# Fitting a nanobody to a strand edge on Pcc1

The exposed edge of a β-strand poses a chemical problem. Its backbone offers hydrogen bonds to almost any sequence that lines up beside it, so a binder needs side chains that suit the surroundings. On the transcription factor Pcc1 from Ascoidea rubescens, those include a helix and a loop, with polar and oily groups close together.

The Pcc1 target sequence is: MSFTSSLTLNIPFQLQNQASIALKTLSVDPILRPDDAKVSYLISYISNCHYLHIDLYAISDRVLRVLANNIIASLKTIVECFDEF

The starting nanobody sequence is: QVQLVESGGGLVQAGDSLRLACAASGITLIILGWGWFRQAPGKEREYIARIDVLDGKTYYADSVKGRYTISRDNAKNTAYLQMNSLKPEDTANYYCAARVTLEVGGPGDEYDYWGQGTQVTVSS

Computed backbone of the complex, before any changes:
Amino acid sequence: MSFTSSLTLNIPFQLQNQASIALKTLSVDPILRPDDAKVSYLISYISNCHYLHIDLYAISDRVLRVLANNIIASLKTIVECFDEF
Amino acid sequence: QVQLVESGGGLVQAGDSLRLACAASGITLIILGWGWFRQAPGKEREYIARIDVLDGKTYYADSVKGRYTISRDNAKNTAYLQMNSLKPEDTANYYCAARVTLEVGGPGDEYDYWGQGTQVTVSS
């Protein structure tokens, strides 16, 4: 199987704990069709900022958009809990 | 330039305990999992323990369950393997491994970085 569509999100957080909670929260949801998509998460600490990096891969742009919209909606909820706006 | 360096190996007698450490250096990524492996002469490498850093869940191979305990110190980017009740068949080169990527929908259980190993020899 070949993932021909991809997207990277890089989300800054002040605290490592915030990035870790976001990663843990997002990664609980399974991929409904794992042959159609996958998501990779990692956390970096660069220049006193913690980044949650989210790499999305999908078999098509349509599948990628659905995946990205779902992740972004979840991120909005998580970030609102941290009072980061 | 991430490096994993194992330490704490050596020659011990059957029944003794050893504690191995694995220290990560040069890392700008948060370690999400640690694993320990061993390879005896003439044998294939054996996956013996792992710990998921965020939830603390562990796994042990049946050959070491009850005798070995994996742990970590996140502030030091270090994993530990406590080995109790050592037997001559535990003689092996012990390797640590670290994972910085979590995949959902992928094969899982892959490690991004590997140490060079530390020798443990258990004499009868």

All structures and binding effects here come from calculation, with nothing measured in a laboratory. Numbering runs sequentially along each chain, without an antibody scheme.

The nanobody's CDR1 and CDR3 loops start out paired with the target strand at Val39, Tyr41, Ile43 and Tyr45. Each design is made from the best design so far and compared with it. Changed residues are the nanobody's, and the residues they touch are the target's.

## 1. Thr28→Asn + Leu102→Ile

Thr28 in CDR1 forms a backbone hydrogen bond with Tyr45. Leu102 in CDR3 does likewise with Tyr41 and also rests against it. The pair is predicted to strengthen binding, and both changes are carried forward. The backbone bonds survive, while Ile102 gives up the packing against Tyr41. Isoleucine's preference for strands may help, but the contacts do not explain the gain.

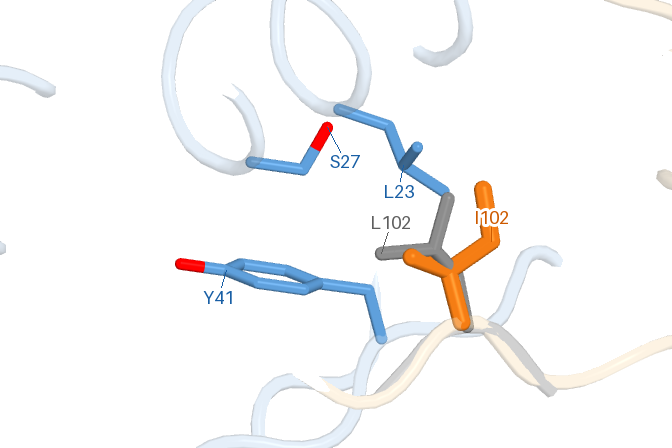
Leu102→Ile near Leu23, Ser27 and Tyr41, with the old side chain gray, the new one orange and target residues blue. Only one of the repeated predictions is pictured each time, with dashes for its possible hydrogen bonds; some don't hold up in repeat predictions, and the text doesn't count them.

## 2. Leu54→Glu + Thr101→Tyr

Leu54 in CDR2 grazes the helix at Ser20, Leu23 and Lys24, and Thr101 in CDR3 skims Ser40, Tyr41 and Leu42. The calculation disfavors this design. Glu54 hydrogen-bonds to Ser20 and Tyr101 lies against Ser40 and Leu42, but these gains may not repay the cost of drawing a charge out of water.

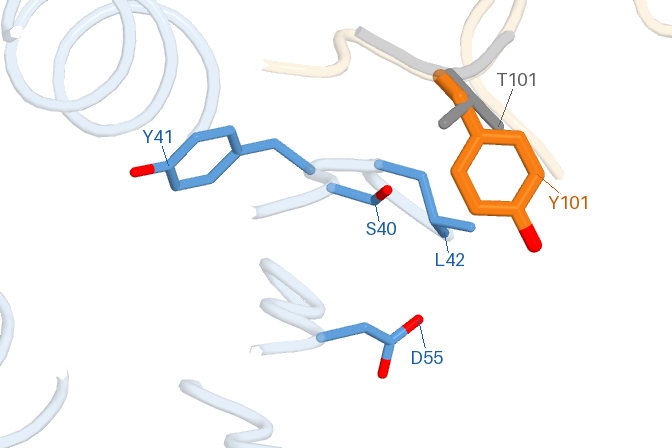
Thr101→Tyr beside Ser40, Tyr41, Leu42 and Asp55.

## 3. Glu103→Leu + Gly105→Ala

In CDR3, Glu103 makes a salt bridge with Lys38 and a hydrogen bond to Ser40, while Gly105 hovers near Ile31, Pro34, Ala37 and Lys38. Binding is predicted to weaken. Leu103 touches Lys38 and Ser40 without those polar bonds, and Ala105 meets Ile31, Pro34 and Lys38. Either the lost bonds or the added methyl group could be responsible.

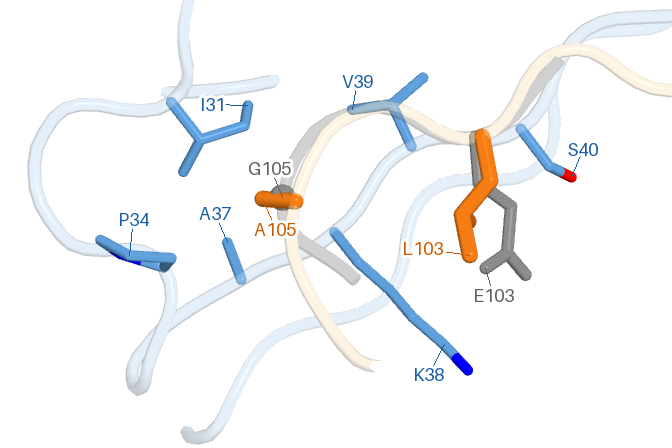
Gly105→Ala and Glu103→Leu among Ile31, Pro34, Lys38 and Ser40.

## 4. Leu29→Phe

Leu29 in CDR1 rests against Ser44. With phenylalanine, predicted binding is essentially unchanged, so leucine stays. The ring reaches Leu42 as well, but covering more of this strand face apparently earns little.

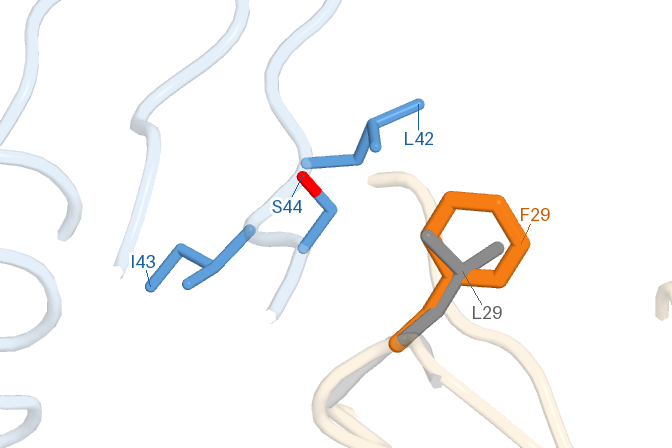
Leu29→Phe alongside Leu42, Ile43 and Ser44.

## 5. Ile30→Glu + Leu54→Asn

Ile30 in CDR1 sits against Gln16 and Ile43 and bonds to the Ile43 backbone, while Leu54 brushes the helix. This combination is disfavored by the calculation. Glu30 keeps those contacts and adds a hydrogen bond to Gln16, and Asn54 touches Lys24. A carboxylate beside oily Ile43 is a plausible cost.

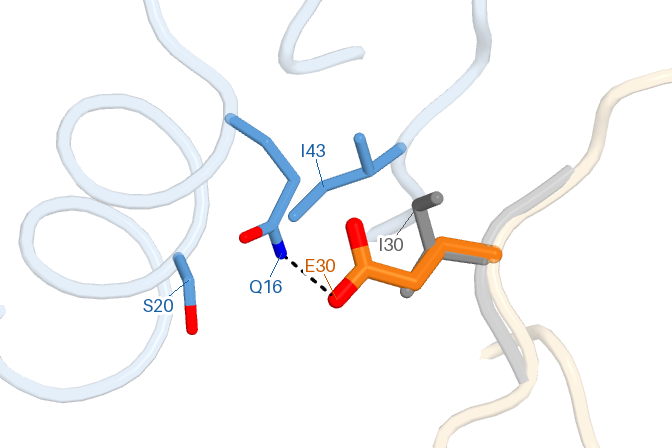
Ile30→Glu with Gln16, Ser20 and Ile43.

## 6. Leu54→Phe

Leu54 has only glancing contact with the helix. The calculation shows no clear preference, and the change is not kept. Phe54 settles against Ser20, Leu23 and Lys24, a partly polar patch that may offer a ring little reward.

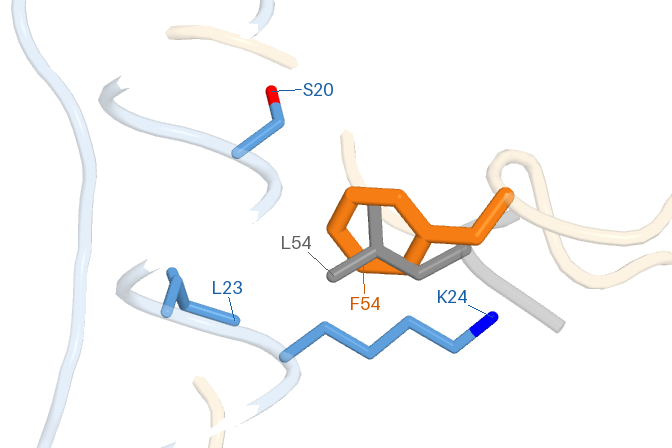
Leu54→Phe facing Ser20, Leu23 and Lys24.

## 7. Leu29→Asn + Val104→Met

Leu29 touches Ser44. Val104 in CDR3 nestles among Ser27, Pro30, Ile31 and Tyr41, with a backbone bond to Val39. Together the changes are predicted to weaken binding. Asn29 bonds to the Ile43 backbone, but Met104 loses Pro30, and the nanobody's Glu103 shifts from Ser40 toward Lys38. Long, flexible methionine may fit this hollow less well than valine.

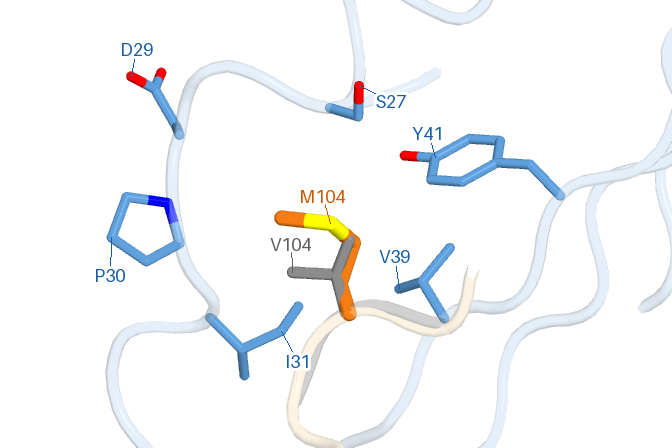
Val104→Met among Ser27, Pro30, Ile31 and Tyr41.

## 8. Ile30→Arg + Thr101→Val

Ile30 lies against Gln16 and Ile43, and Thr101 skims the strand. Predicted binding holds about level, and neither change is kept. Arg30 retains the old contacts and hydrogen-bonds to Ser20, while Val101 meets Leu42. Arginine's long hydrocarbon stem may stand in for isoleucine, though opposing effects could also cancel.

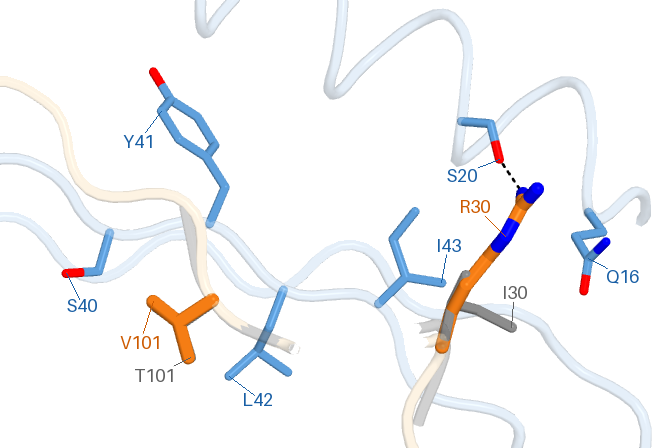
Ile30→Arg and Thr101→Val near Gln16, Ser20, Leu42 and Ile43.

## 9. Thr101→Arg

Thr101 makes only slight contact with Ser40, Tyr41 and Leu42. The calculation favors this change, which joins the best design so far. Arg101 lies against Leu42, while the nanobody's Glu103 loses its hydrogen bond to Ser40. Tyrosine and valine also reached Leu42, so the advantage may come from combining a greasy stem with a charged tip that is comfortable in water.

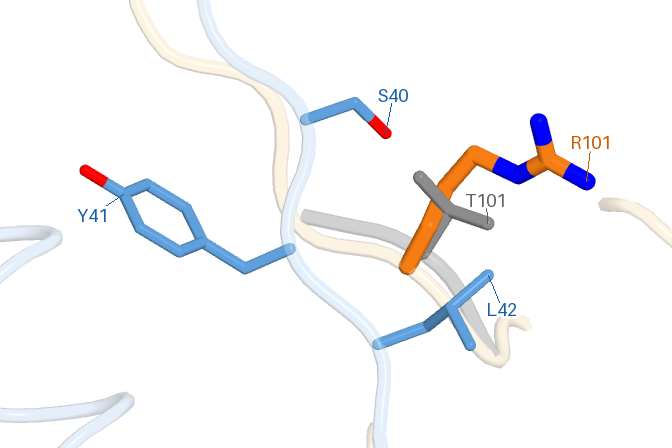
Thr101→Arg beside Ser40, Tyr41 and Leu42.

## 10. Glu103→Leu + Pro107→Ile

Glu103 now simply rests against Ser40, and Pro107 in CDR3 has no lasting target contact. The predicted effect is neutral, so both original residues stay. Leu103 keeps the Ser40 contact, Ile107 remains uninvolved, and the nanobody's Val104 picks up Tyr41. Glutamate seems dispensable here, which casts some suspicion on Ala105 in design 3.

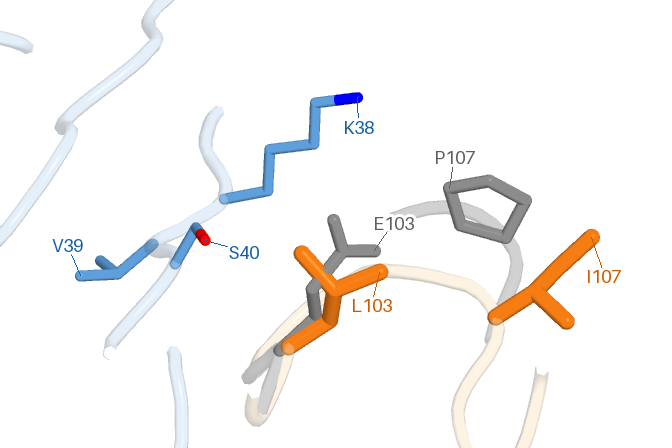
Glu103→Leu and Pro107→Ile, shown with Lys38, Val39 and Ser40.

## 11. Leu29→Phe + Gly105→Arg

Leu29 touches Ser44, and Gly105 sits lightly by the target's loop and the start of its strand. Weaker binding is predicted. Phe29 again covers Leu42 and Ser44, and Arg105 lies against Lys38. Since Phe29 alone was neutral earlier, the likelier cause is Arg105, which brings bulk and positive charge to a lysine.

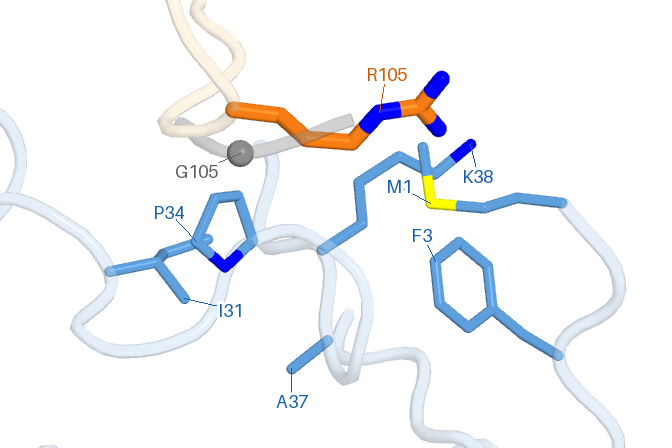
Gly105→Arg near Ile31, Pro34, Ala37 and Lys38.

## 12. Leu29→Gln + Ile30→Leu

Leu29 contacts Ser44, while Ile30 contacts Gln16 and Ile43. This pair is predicted to strengthen binding and is carried forward. Gln29 switches to Leu42, and Leu30 preserves both contacts and the backbone bond. Glutamine may suit a partly exposed spot, or leucine may fit better between helix and strand, but their contributions cannot be separated.

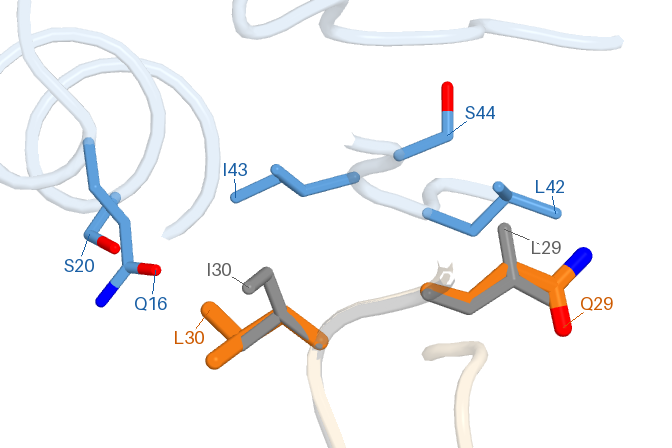
Ile30→Leu and Leu29→Gln with Gln16, Leu42, Ile43 and Ser44.

## 13. Leu30→Gly + Gly105→Val

Leu30 lies against Gln16 and Ile43, and Gly105 grazes the target's loop. The calculation strongly disfavors this design. Gly30 keeps only the backbone bond, and Val105 presses against Ile31 and Pro34. In the nanobody, Arg101 moves from Leu42 to Ser40 and Ile102 loses a contact with Leu23. Emptying one position while crowding another probably unsettles both loops.

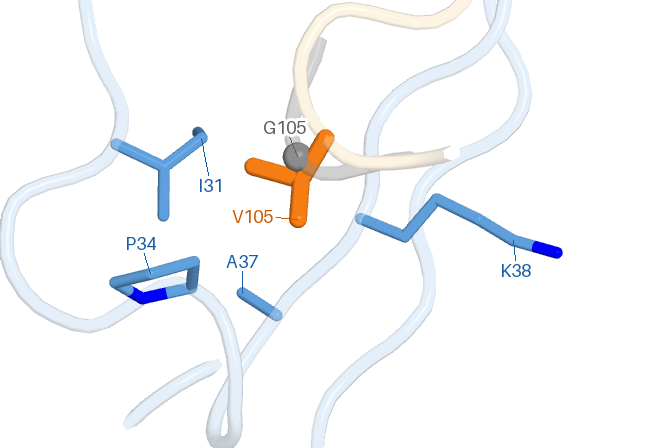
Gly105→Val among Ile31, Pro34, Ala37 and Lys38.

## 14. Leu54→Phe + Val100→Asp

Leu54 brushes the helix, and Val100 in CDR3 lightly touches Tyr41, Leu42 and Ile43. The changes are predicted to weaken binding. Phe54 covers the helix as before, and Asp100 remains peripheral. The nanobody's Arg101 gains a salt bridge with target Asp55, but its Gln29 loses Leu42. With Phe54 previously neutral, the likely liability is aspartate's charge near hydrophobic strand residues.

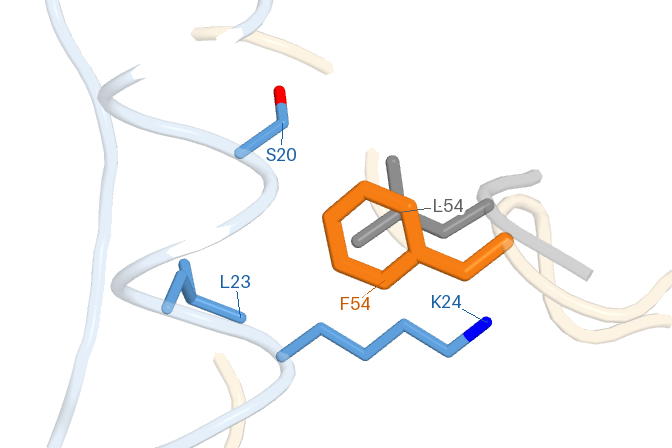
Leu54→Phe against Ser20, Leu23 and Lys24.

## 15. Ile102→Val

Ile102 touches Leu23 and bonds to the Tyr41 backbone. Predicted binding hardly moves, and isoleucine stays. Valine keeps both interactions, suggesting that the extra carbon matters little.

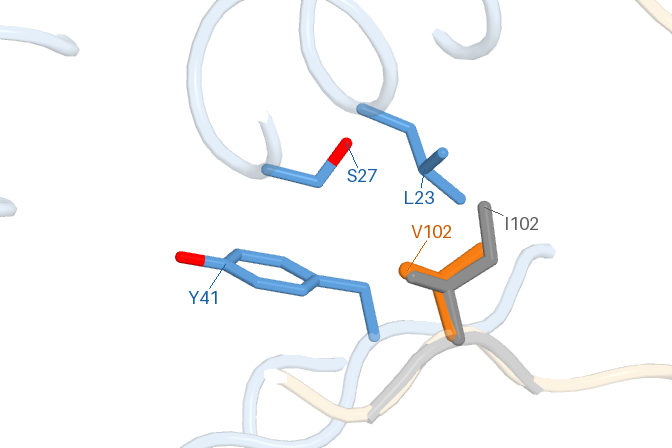
Ile102→Val near Leu23, Ser27 and Tyr41.

## 16. Leu32→Phe + Gly105→Ser

Leu32 in CDR1 now only grazes Leu23 and Tyr41, while Gly105 lies near Ile31 and Pro34. The pair is disfavored by the calculation. Phe32 meets Leu23 and Ile43, and Ser105 meets Ile31 and Pro34. The ring could crowd the interface, but every design replacing Gly105 has lost ground, hinting that this spot needs glycine's small size or flexibility.

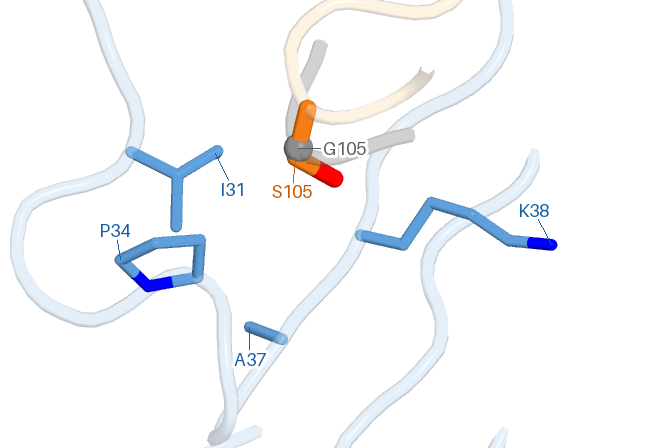
Gly105→Ser beside Ile31, Pro34, Ala37 and Lys38.

## 17. Ile102→Leu

Ile102 contacts Leu23 and pairs with the Tyr41 backbone. Restoring the starting leucine makes no clear predicted difference, so isoleucine remains. Leu102 keeps the backbone bond and trades Leu23 for Ser27 and Tyr41. This tolerance hints that Asn28 contributed to design 1, although the background has since changed.

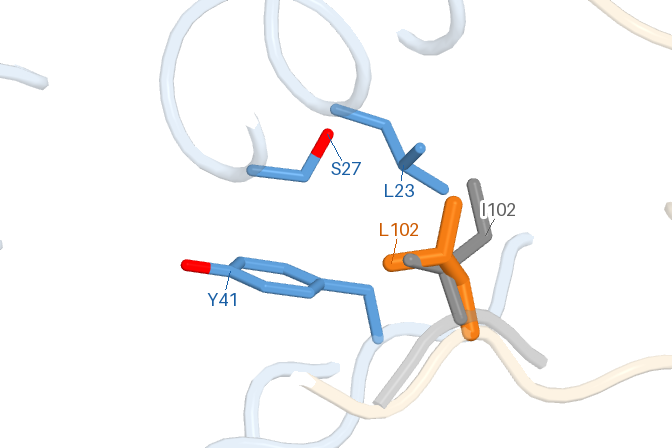
Ile102→Leu with Leu23, Ser27 and Tyr41.

## 18. Val104→Tyr

Val104 sits against Ser27, Pro30 and Ile31. Tyrosine is predicted to weaken binding. It keeps the Val39 backbone bond, hydrogen-bonds to Ser27 and touches Tyr41, but abandons Pro30 and Ile31, while the nanobody's Ile102 loses Leu23. Like methionine, it seems too large for the hollow.

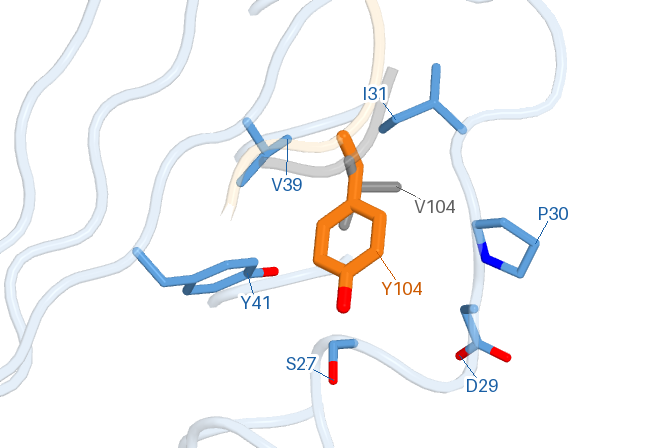
Val104→Tyr among Ser27, Pro30, Ile31 and Tyr41.

## 19. Leu30→His + Leu54→Tyr

Leu30 rests against Gln16 and Ile43, and Leu54 skims the helix. The calculation disfavors the combination. His30 retains the old contacts and hydrogen-bonds to His50, while Tyr54 bonds to Ser20 and touches Lys24. The contacts leave the loss unexplained, though these polar groups may merely be exchanging water for protein partners.

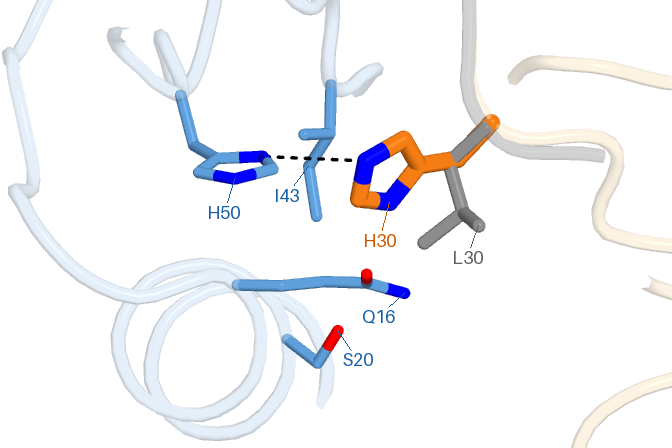
Leu30→His near Gln16, Ser20, Ile43 and His50.

## What this target wants

The best overall is design 12, carrying Thr28→Asn + Leu29→Gln + Ile30→Leu + Thr101→Arg + Leu102→Ile. The calculation strongly favors it over the start and models its interface with confidence.

Its sequence is: QVQLVESGGGLVQAGDSLRLACAASGINQLILGWGWFRQAPGKEREYIARIDVLDGKTYYADSVKGRYTISRDNAKNTAYLQMNSLKPEDTANYYCAARVRIEVGGPGDEYDYWGQGTQVTVSS

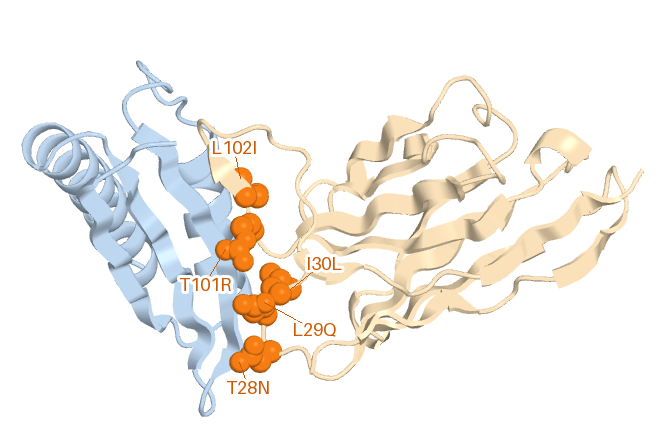
The final complex, with Pcc1 pale blue, the nanobody pale orange and side chains that differ from the start as orange spheres.

The predictions favor keeping nanobody positions 28, 30, 102 and 104 paired with the backbone of target Tyr45, Ile43, Tyr41 and Val39. Around that frame, they favor leucine at 30 against Gln16 and Ile43, an aliphatic residue at 102, and compact valine at 104 against Pro30 and Ile31. Arg101 and, less certainly, Gln29 offer target Leu42 a hydrocarbon stem with a polar tip.

The calculation argues against enlarging Val104. With less certainty, since those changes came in pairs, it also discourages stripping the side chain from position 30, replacing Gly105, or placing acids at 30, 54 or 100. Extra side-chain hydrogen bonds repeatedly bring no predicted gain, so the favored route is a close fit along the paired strand.